# A minibinder against a YCII-related domain

A phenylalanine on one helix of the target, a YCII-related domain-containing protein, marks this site: the second and third helices of the starting 64-residue minibinder both lean on it. All structures and changes in binding here come from computation, not experiment.

Target sequence: MKYLLLGYTSAAAWDAATAEKPSPEALAAFAVYRRFERELLDTGELLSTEGLGHPAVSTTVHRTPDGTTATDGPFAELKEVLASFAVIDVVDRERAVEIASRIVEVLGEPIEIRPVMGEDFTA

Starting binder: ELEELESRFEEAFEELTKPTPHYQFRSLIRYLKVGSKKAADSEDEEEKKEILRDLISQLEQVLQ

Modelled complex:
């Protein structure tokens, strides 16, 4: 079963981010996360994952009466912004929750689990 | 040697960024990129080495 793991952060935290040296605690968390990510790749459960650019560099395309238009910025300005995604293929929903819970435990930022539509076409 | 440190940094950085999600490591990657540029722009060989040793130390802690 395929799920999309959607990683969120606050817009304020992203805007405040700097190029300062990570703390020892942050490095330890990155090492734990990287090892877990490698394990999921080896089991075939992690299919792909990417970090996303800041919402300010988005382009939104809309249909209008005169055709399509492209506007700078995200579809909606939100305080919680999408920052990453992963595609996982796992045995069931409980496994998807277990994976996401482990990532949240290590990195501290929330993950939304969205089922990818299957053959049964449920919402 | 400076050349050895440069090679070690490049190999470790490539290992971290393949196929690594950039957001989860974005603070580290940003620090590494800024530091790499500082080392490249420096005219002082000892300063280059100090910068590269710090960057390699950060990378090695994550790559274990």
């Amino acid at each position: 079963m395929k799920y999309l793991l959607l990683g969120y952060t606050s817009a304020a935290a992203w805007d405040a981010a700097t190029a300062e040296k990570p703390s020892p605690e942050a490095l330890a968390a990155f090492a734990v996360y990287r090892r877990f990510e490698r394990e999921l790749l080896d089991t075939g459960e992690l299919l792909s994952t990417e970090g996303l650019g800041h919402p300010a560099v988005s382009t939104t395309v809309h249909r209008t009466p005169d055709g399509t238009t492209a506007t700078d910025g995200p579809f909606a300005e939100l305080k919680e912004v999408l920052a990453s995604f992963a595609v996982i293929d796992v045995v069931d929903r409980e496994r998807a929750v277990e994976i996401a819970s482990r990532i949240v435990e290590v990195l501290g930022e929330p993950i939304e689990i969205r089922p990818v539509m299957g053959e049964d076409f449920t919402a | 040697e400076l050349e050895e440190l440069e090679s070690r940094f490049e190999e470790a950085f490539e290992e971290l960024t393949k196929p690594t999600p950039h957001y989860q490591f974005r603070s580290l990657i940003r620090y590494l990129k800024v530091g790499s540029k500082k080392a490249a722009d420096s005219e002082d060989e000892e300063e280059k080495k100090e910068i590269l040793r710090d960057l390699i130390s950060q990378l090695e802690q994550v790559l274990q």

That phenylalanine, target F30, meets binder F25, L28 and V62, while binder Y23 reaches the target's strands. Each mutant is built on, and compared with, the incumbent, the best design so far.

## The loop and the start of helix 2

The first mutant pairs H22→W, in the binder's loop, with F25→M in helix 2, and it ranks better. H22 only grazed target G51. W22 settles among target G7, S84, F85, I103 and I111, hydrogen-bonding to T49 and the F85 backbone, and binder T20 gains backbone hydrogen bonds with target E50 and G51. M25 keeps the phenylalanine's contacts with target F30 and Y33, though here not R34. An indole offers a broad nonpolar face and a donor, which plausibly suits this pocket, but this mutant alone cannot apportion the credit. Both replacements carry forward.

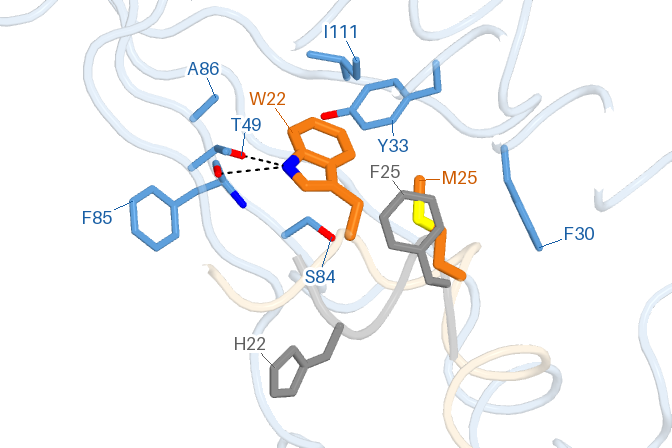
H22→W and F25→M near target F30, Y33, T49 and F85, with the old binder overlaid on the new pose, old side chains gray, new ones orange and target residues blue. Each close-up shows one of several predicted models, with close polar atoms joined by dashes; the description keeps to bonds found in a majority of the models.

Y23→H, at the start of helix 2, also ranks better and joins the incumbent. Like the tyrosine, histidine touches target T9 and A83 and makes a backbone hydrogen bond with S84. It trades contact with target W14 for G7 and adds hydrogen bonds to S84 and E109. The smaller ring probably places its nitrogens well for these polar partners.

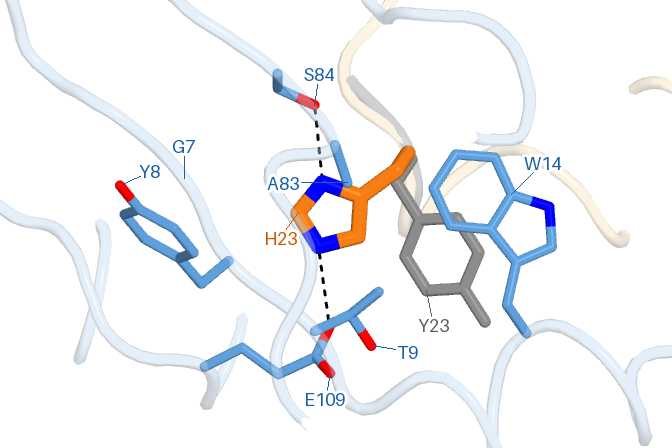
Y23→H among target T9, W14, S84 and E109.

Combining W22→T in the loop with Y31→D in helix 2 ranks far worse, and neither is kept. W22 filled the pocket, and Y31 lay along the target loop from A19 to P22. The mutant cannot be placed reliably, so its contacts are unknown, and losing either ring could be responsible.

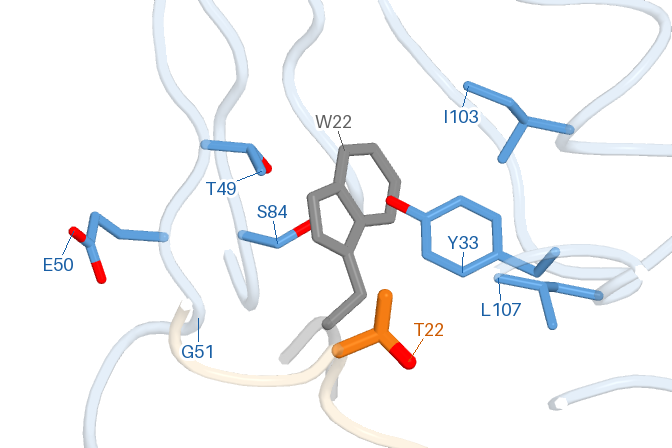
W22→T with target Y33, T49, S84 and I103.

The loop pair T20→S and W22→A is predicted to destabilize the complex and is dropped. Serine still hydrogen-bonds to the target G51 backbone but lacks the threonine's main-chain bonds. Alanine retains only target Y33 from the tryptophan's partners, and binder H23 and Q24 lose hydrogen bonds too. An emptied pocket is a likely cause, though serine may contribute.

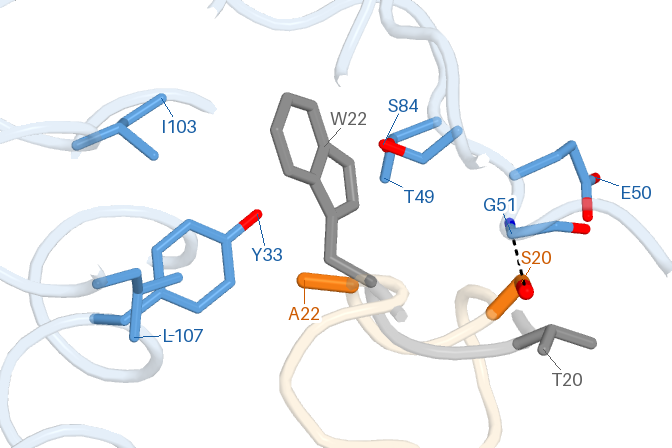
T20→S and W22→A beside target Y33, T49, E50 and G51.

With Q24→I in helix 2, the design ranks far worse, so glutamine stays. Both side chains touch target L107, but isoleucine exchanges a hydrogen bond to E109 for contact with Y33. Binder T20 also loses its hold on target E50 and G51, suggesting that a branched, nonpolar residue here disturbs the preceding loop.

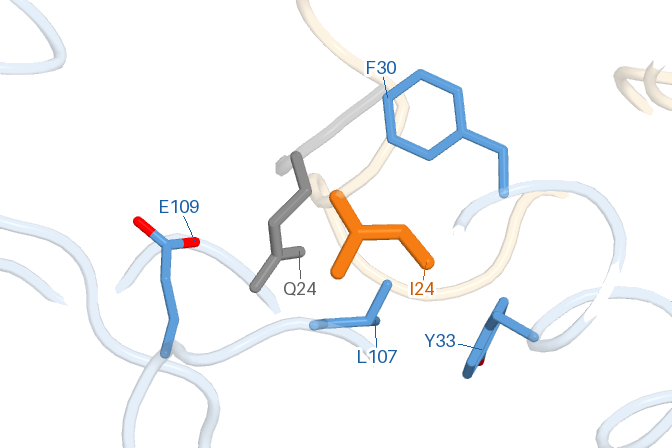
Q24→I near target Y33, L107 and E109.

## Around the target's arginines

E15→Y, in helix 1, ranks about the same and is not adopted. The glutamate only brushes target R34 in the incumbent's model, whereas tyrosine makes a backbone hydrogen bond with R34 and also bonds to R38. These added contacts bring no evident benefit.

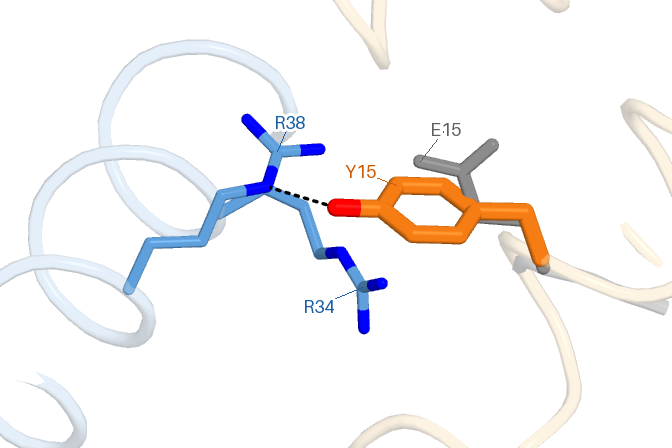
E15→Y beside target R34 and R38.

P19→D in the loop, together with V62→E in helix 3, is predicted to destabilize the complex greatly, and the incumbent stands. Position 19 shifts from skimming target T49 and E50 to skimming E37. E62 gives up the valine's contact with target F30 for L27 and a backbone hydrogen bond with R34, and binder T20 detaches from the strand. Either a looser loop or a charge beside nonpolar residues could explain the loss.

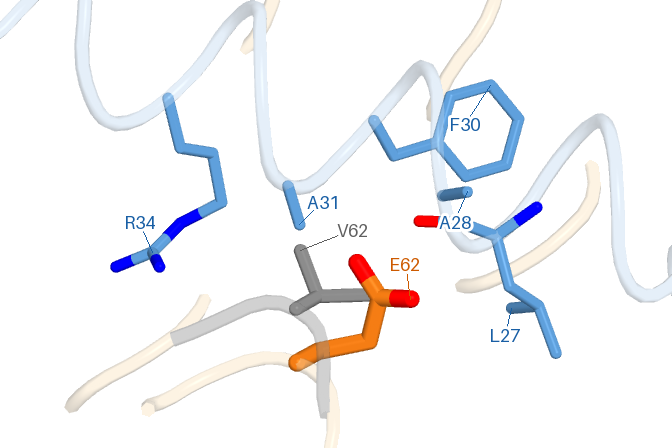
V62→E near target L27, F30 and R34.

## The middle of helix 2

The replacement R26→Y is predicted to stabilize the complex, giving a new incumbent. Arginine rested against target W14. Tyrosine keeps that contact, reaches G51 and hydrogen-bonds to the L52 backbone. Its rigid, hydroxyl-tipped ring seems suited to bridging the target's tryptophan and strand.

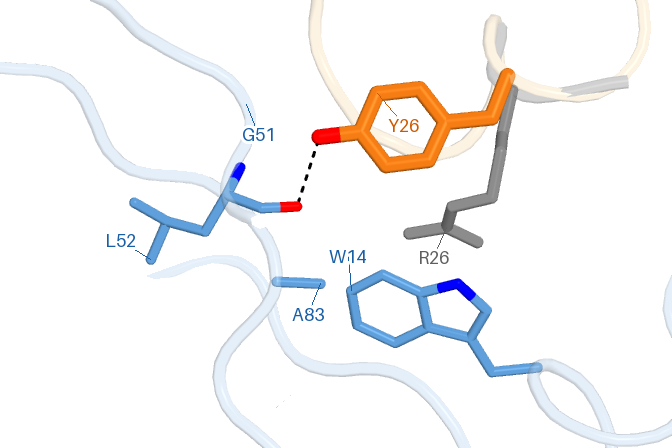
R26→Y with target W14, G51 and L52.

Together, S27→D and L28→F rank worse and are discarded. Position 27 hardly meets the target as either residue, and F28 covers the same target P22, L27 and F30 as leucine. Binder W22 gains contacts, but T20 loses its backbone bonds to the strand.

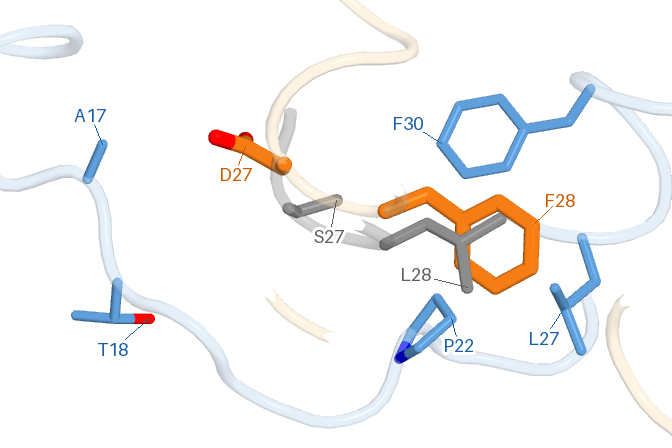
S27→D and L28→F near target A17, P22, L27 and F30.

L28→F alone leaves the ranking essentially unchanged, and leucine stays. The ring again lies on target P22, L27 and F30, so this patch apparently accepts either hydrophobic residue. That points to D27, alone or in combination, as the previous mutant's liability.

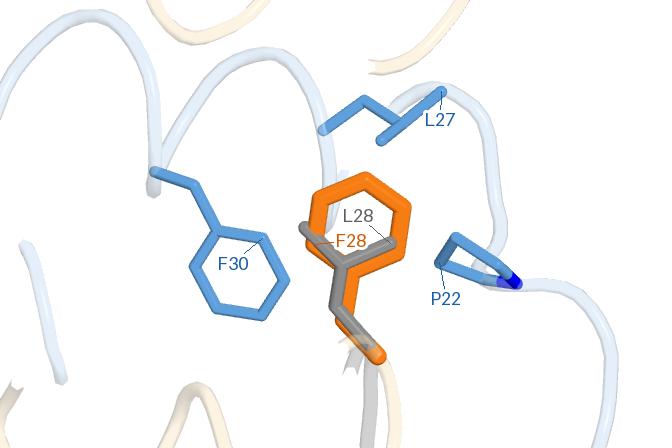
L28→F against target P22, L27 and F30.

## The strands and the rim

The mutant carrying W22→Y and H23→Y, where the loop enters helix 2, ranks far worse and is set aside. Y22 touches only target G51, forfeiting the pocket and the bonds to T49 and F85. Y23 rests on target S84 without the histidine's hydrogen bonds, and binder T20 lets go again. Aromatic character alone appears insufficient for this pair.

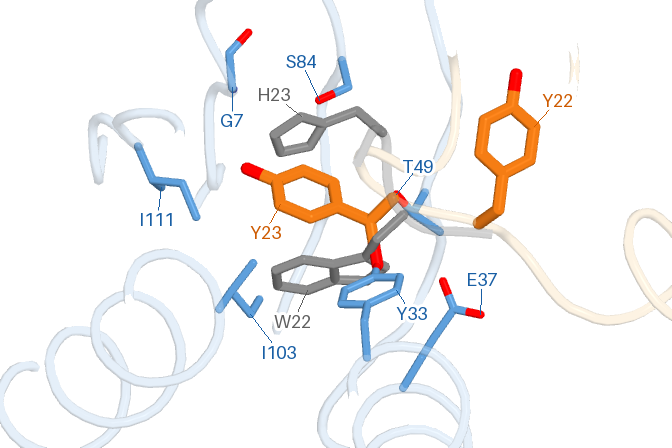
W22→Y and H23→Y near target Y33, T49, S84 and I111, with the old binder overlaid on the new pose.

At the binder's C-terminus, Q64→S makes no appreciable difference to the ranking and is not kept. Glutamine makes glancing contact with target R35 and R38, and serine with R35 only, so there is probably little at stake.

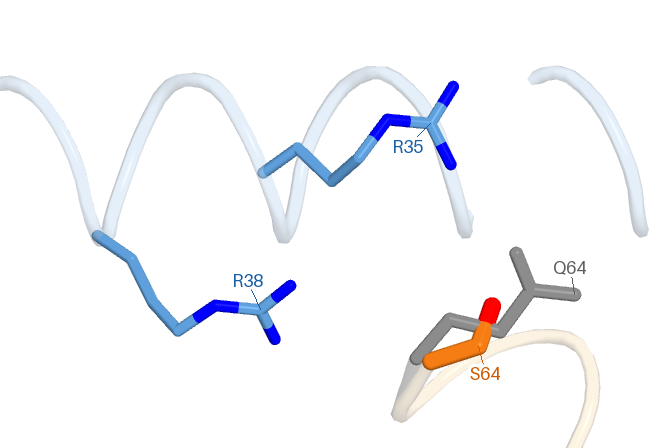
Q64→S beside target R35 and R38.

Back in helix 2, Y26→L ranks worse, so tyrosine remains. Leucine merely grazes target W14 and A17, losing the G51 contact and the bond to L52, while binder P21 loses its backbone pairing with target G51. This supports the idea that the tyrosine's reach and hydroxyl matter.

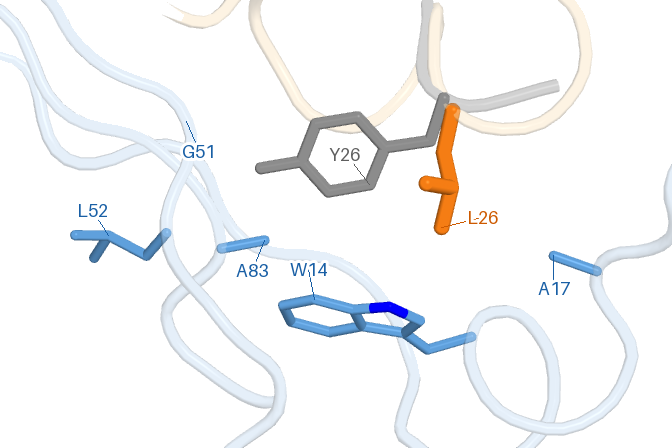
Y26→L with target W14, A17, G51 and L52.

## The target's helical face

E15→I in helix 1 ranks level with the incumbent, which is retained. Here the glutamate is modelled in a salt bridge with target R34, which isoleucine scarcely reaches. The bridge seems to contribute little, as is common where water competes for charges.

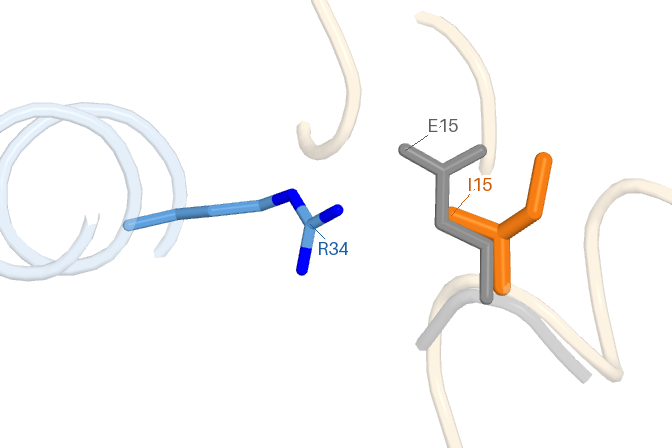
E15→I beside target R34.

For L28→Q in helix 2 with V62→S in helix 3, the prediction is a large destabilization, and both are dropped. Glutamine keeps target L27 and F30 and hydrogen-bonds to R34, but loses P22. Serine loses the valine's contact with target F30, and binder T20 gives up its backbone bonds. Polar residues probably cover this greasy patch poorly, though the two effects cannot be separated.

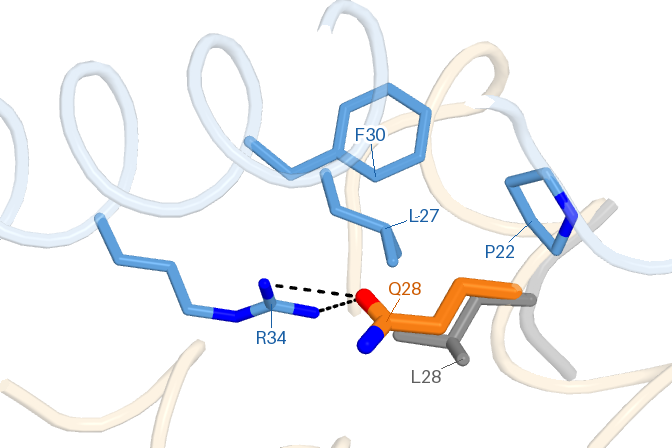
L28→Q near target P22, L27, F30 and R34.

M25→F, restoring the starting residue in helix 2, ranks about the same, and methionine stays. Both lie against target F30, Y33 and R34. This suggests that W22 supplied most of the first mutant's gain.

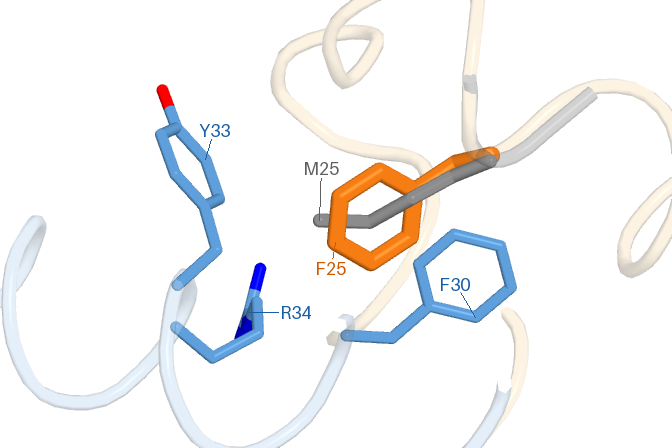
M25→F against target F30, Y33 and R34.

## The whole interface

The best design carries H22→W, Y23→H, F25→M and R26→Y. It ranks far better than the start, and its interface is predicted with confidence.

Final binder: ELEELESRFEEAFEELTKPTPWHQMYSLIRYLKVGSKKAADSEDEEEKKEILRDLISQLEQVLQ

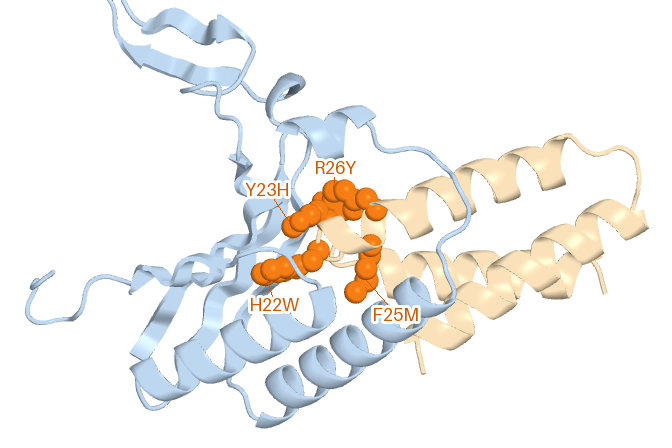
The final complex, with the target pale blue, the binder pale orange and side chains that differ from the start as orange spheres.

The predictions favor a binder anchored where its loop enters helix 2: tryptophan at 22 to fill the pocket, histidine at 23 to bond with target S84 and E109, glutamine rather than isoleucine at 24, and tyrosine at 26 to span target W14 and the L52 backbone. Around target F30 they favor nonpolar side chains, with methionine or phenylalanine at binder position 25, leucine or phenylalanine at 28, and probably valine at 62. Positions 15 and 64 tolerate the replacements tried.

The changes to avoid, although each is seen only in a double mutant, appear to be a smaller residue at 22, aspartate at 27 and polar residues at 28 and 62. The predictions also favor keeping the backbone of binder T20 against target E50 and G51, a pairing that many of the poorer mutants lose even as they gain contacts elsewhere.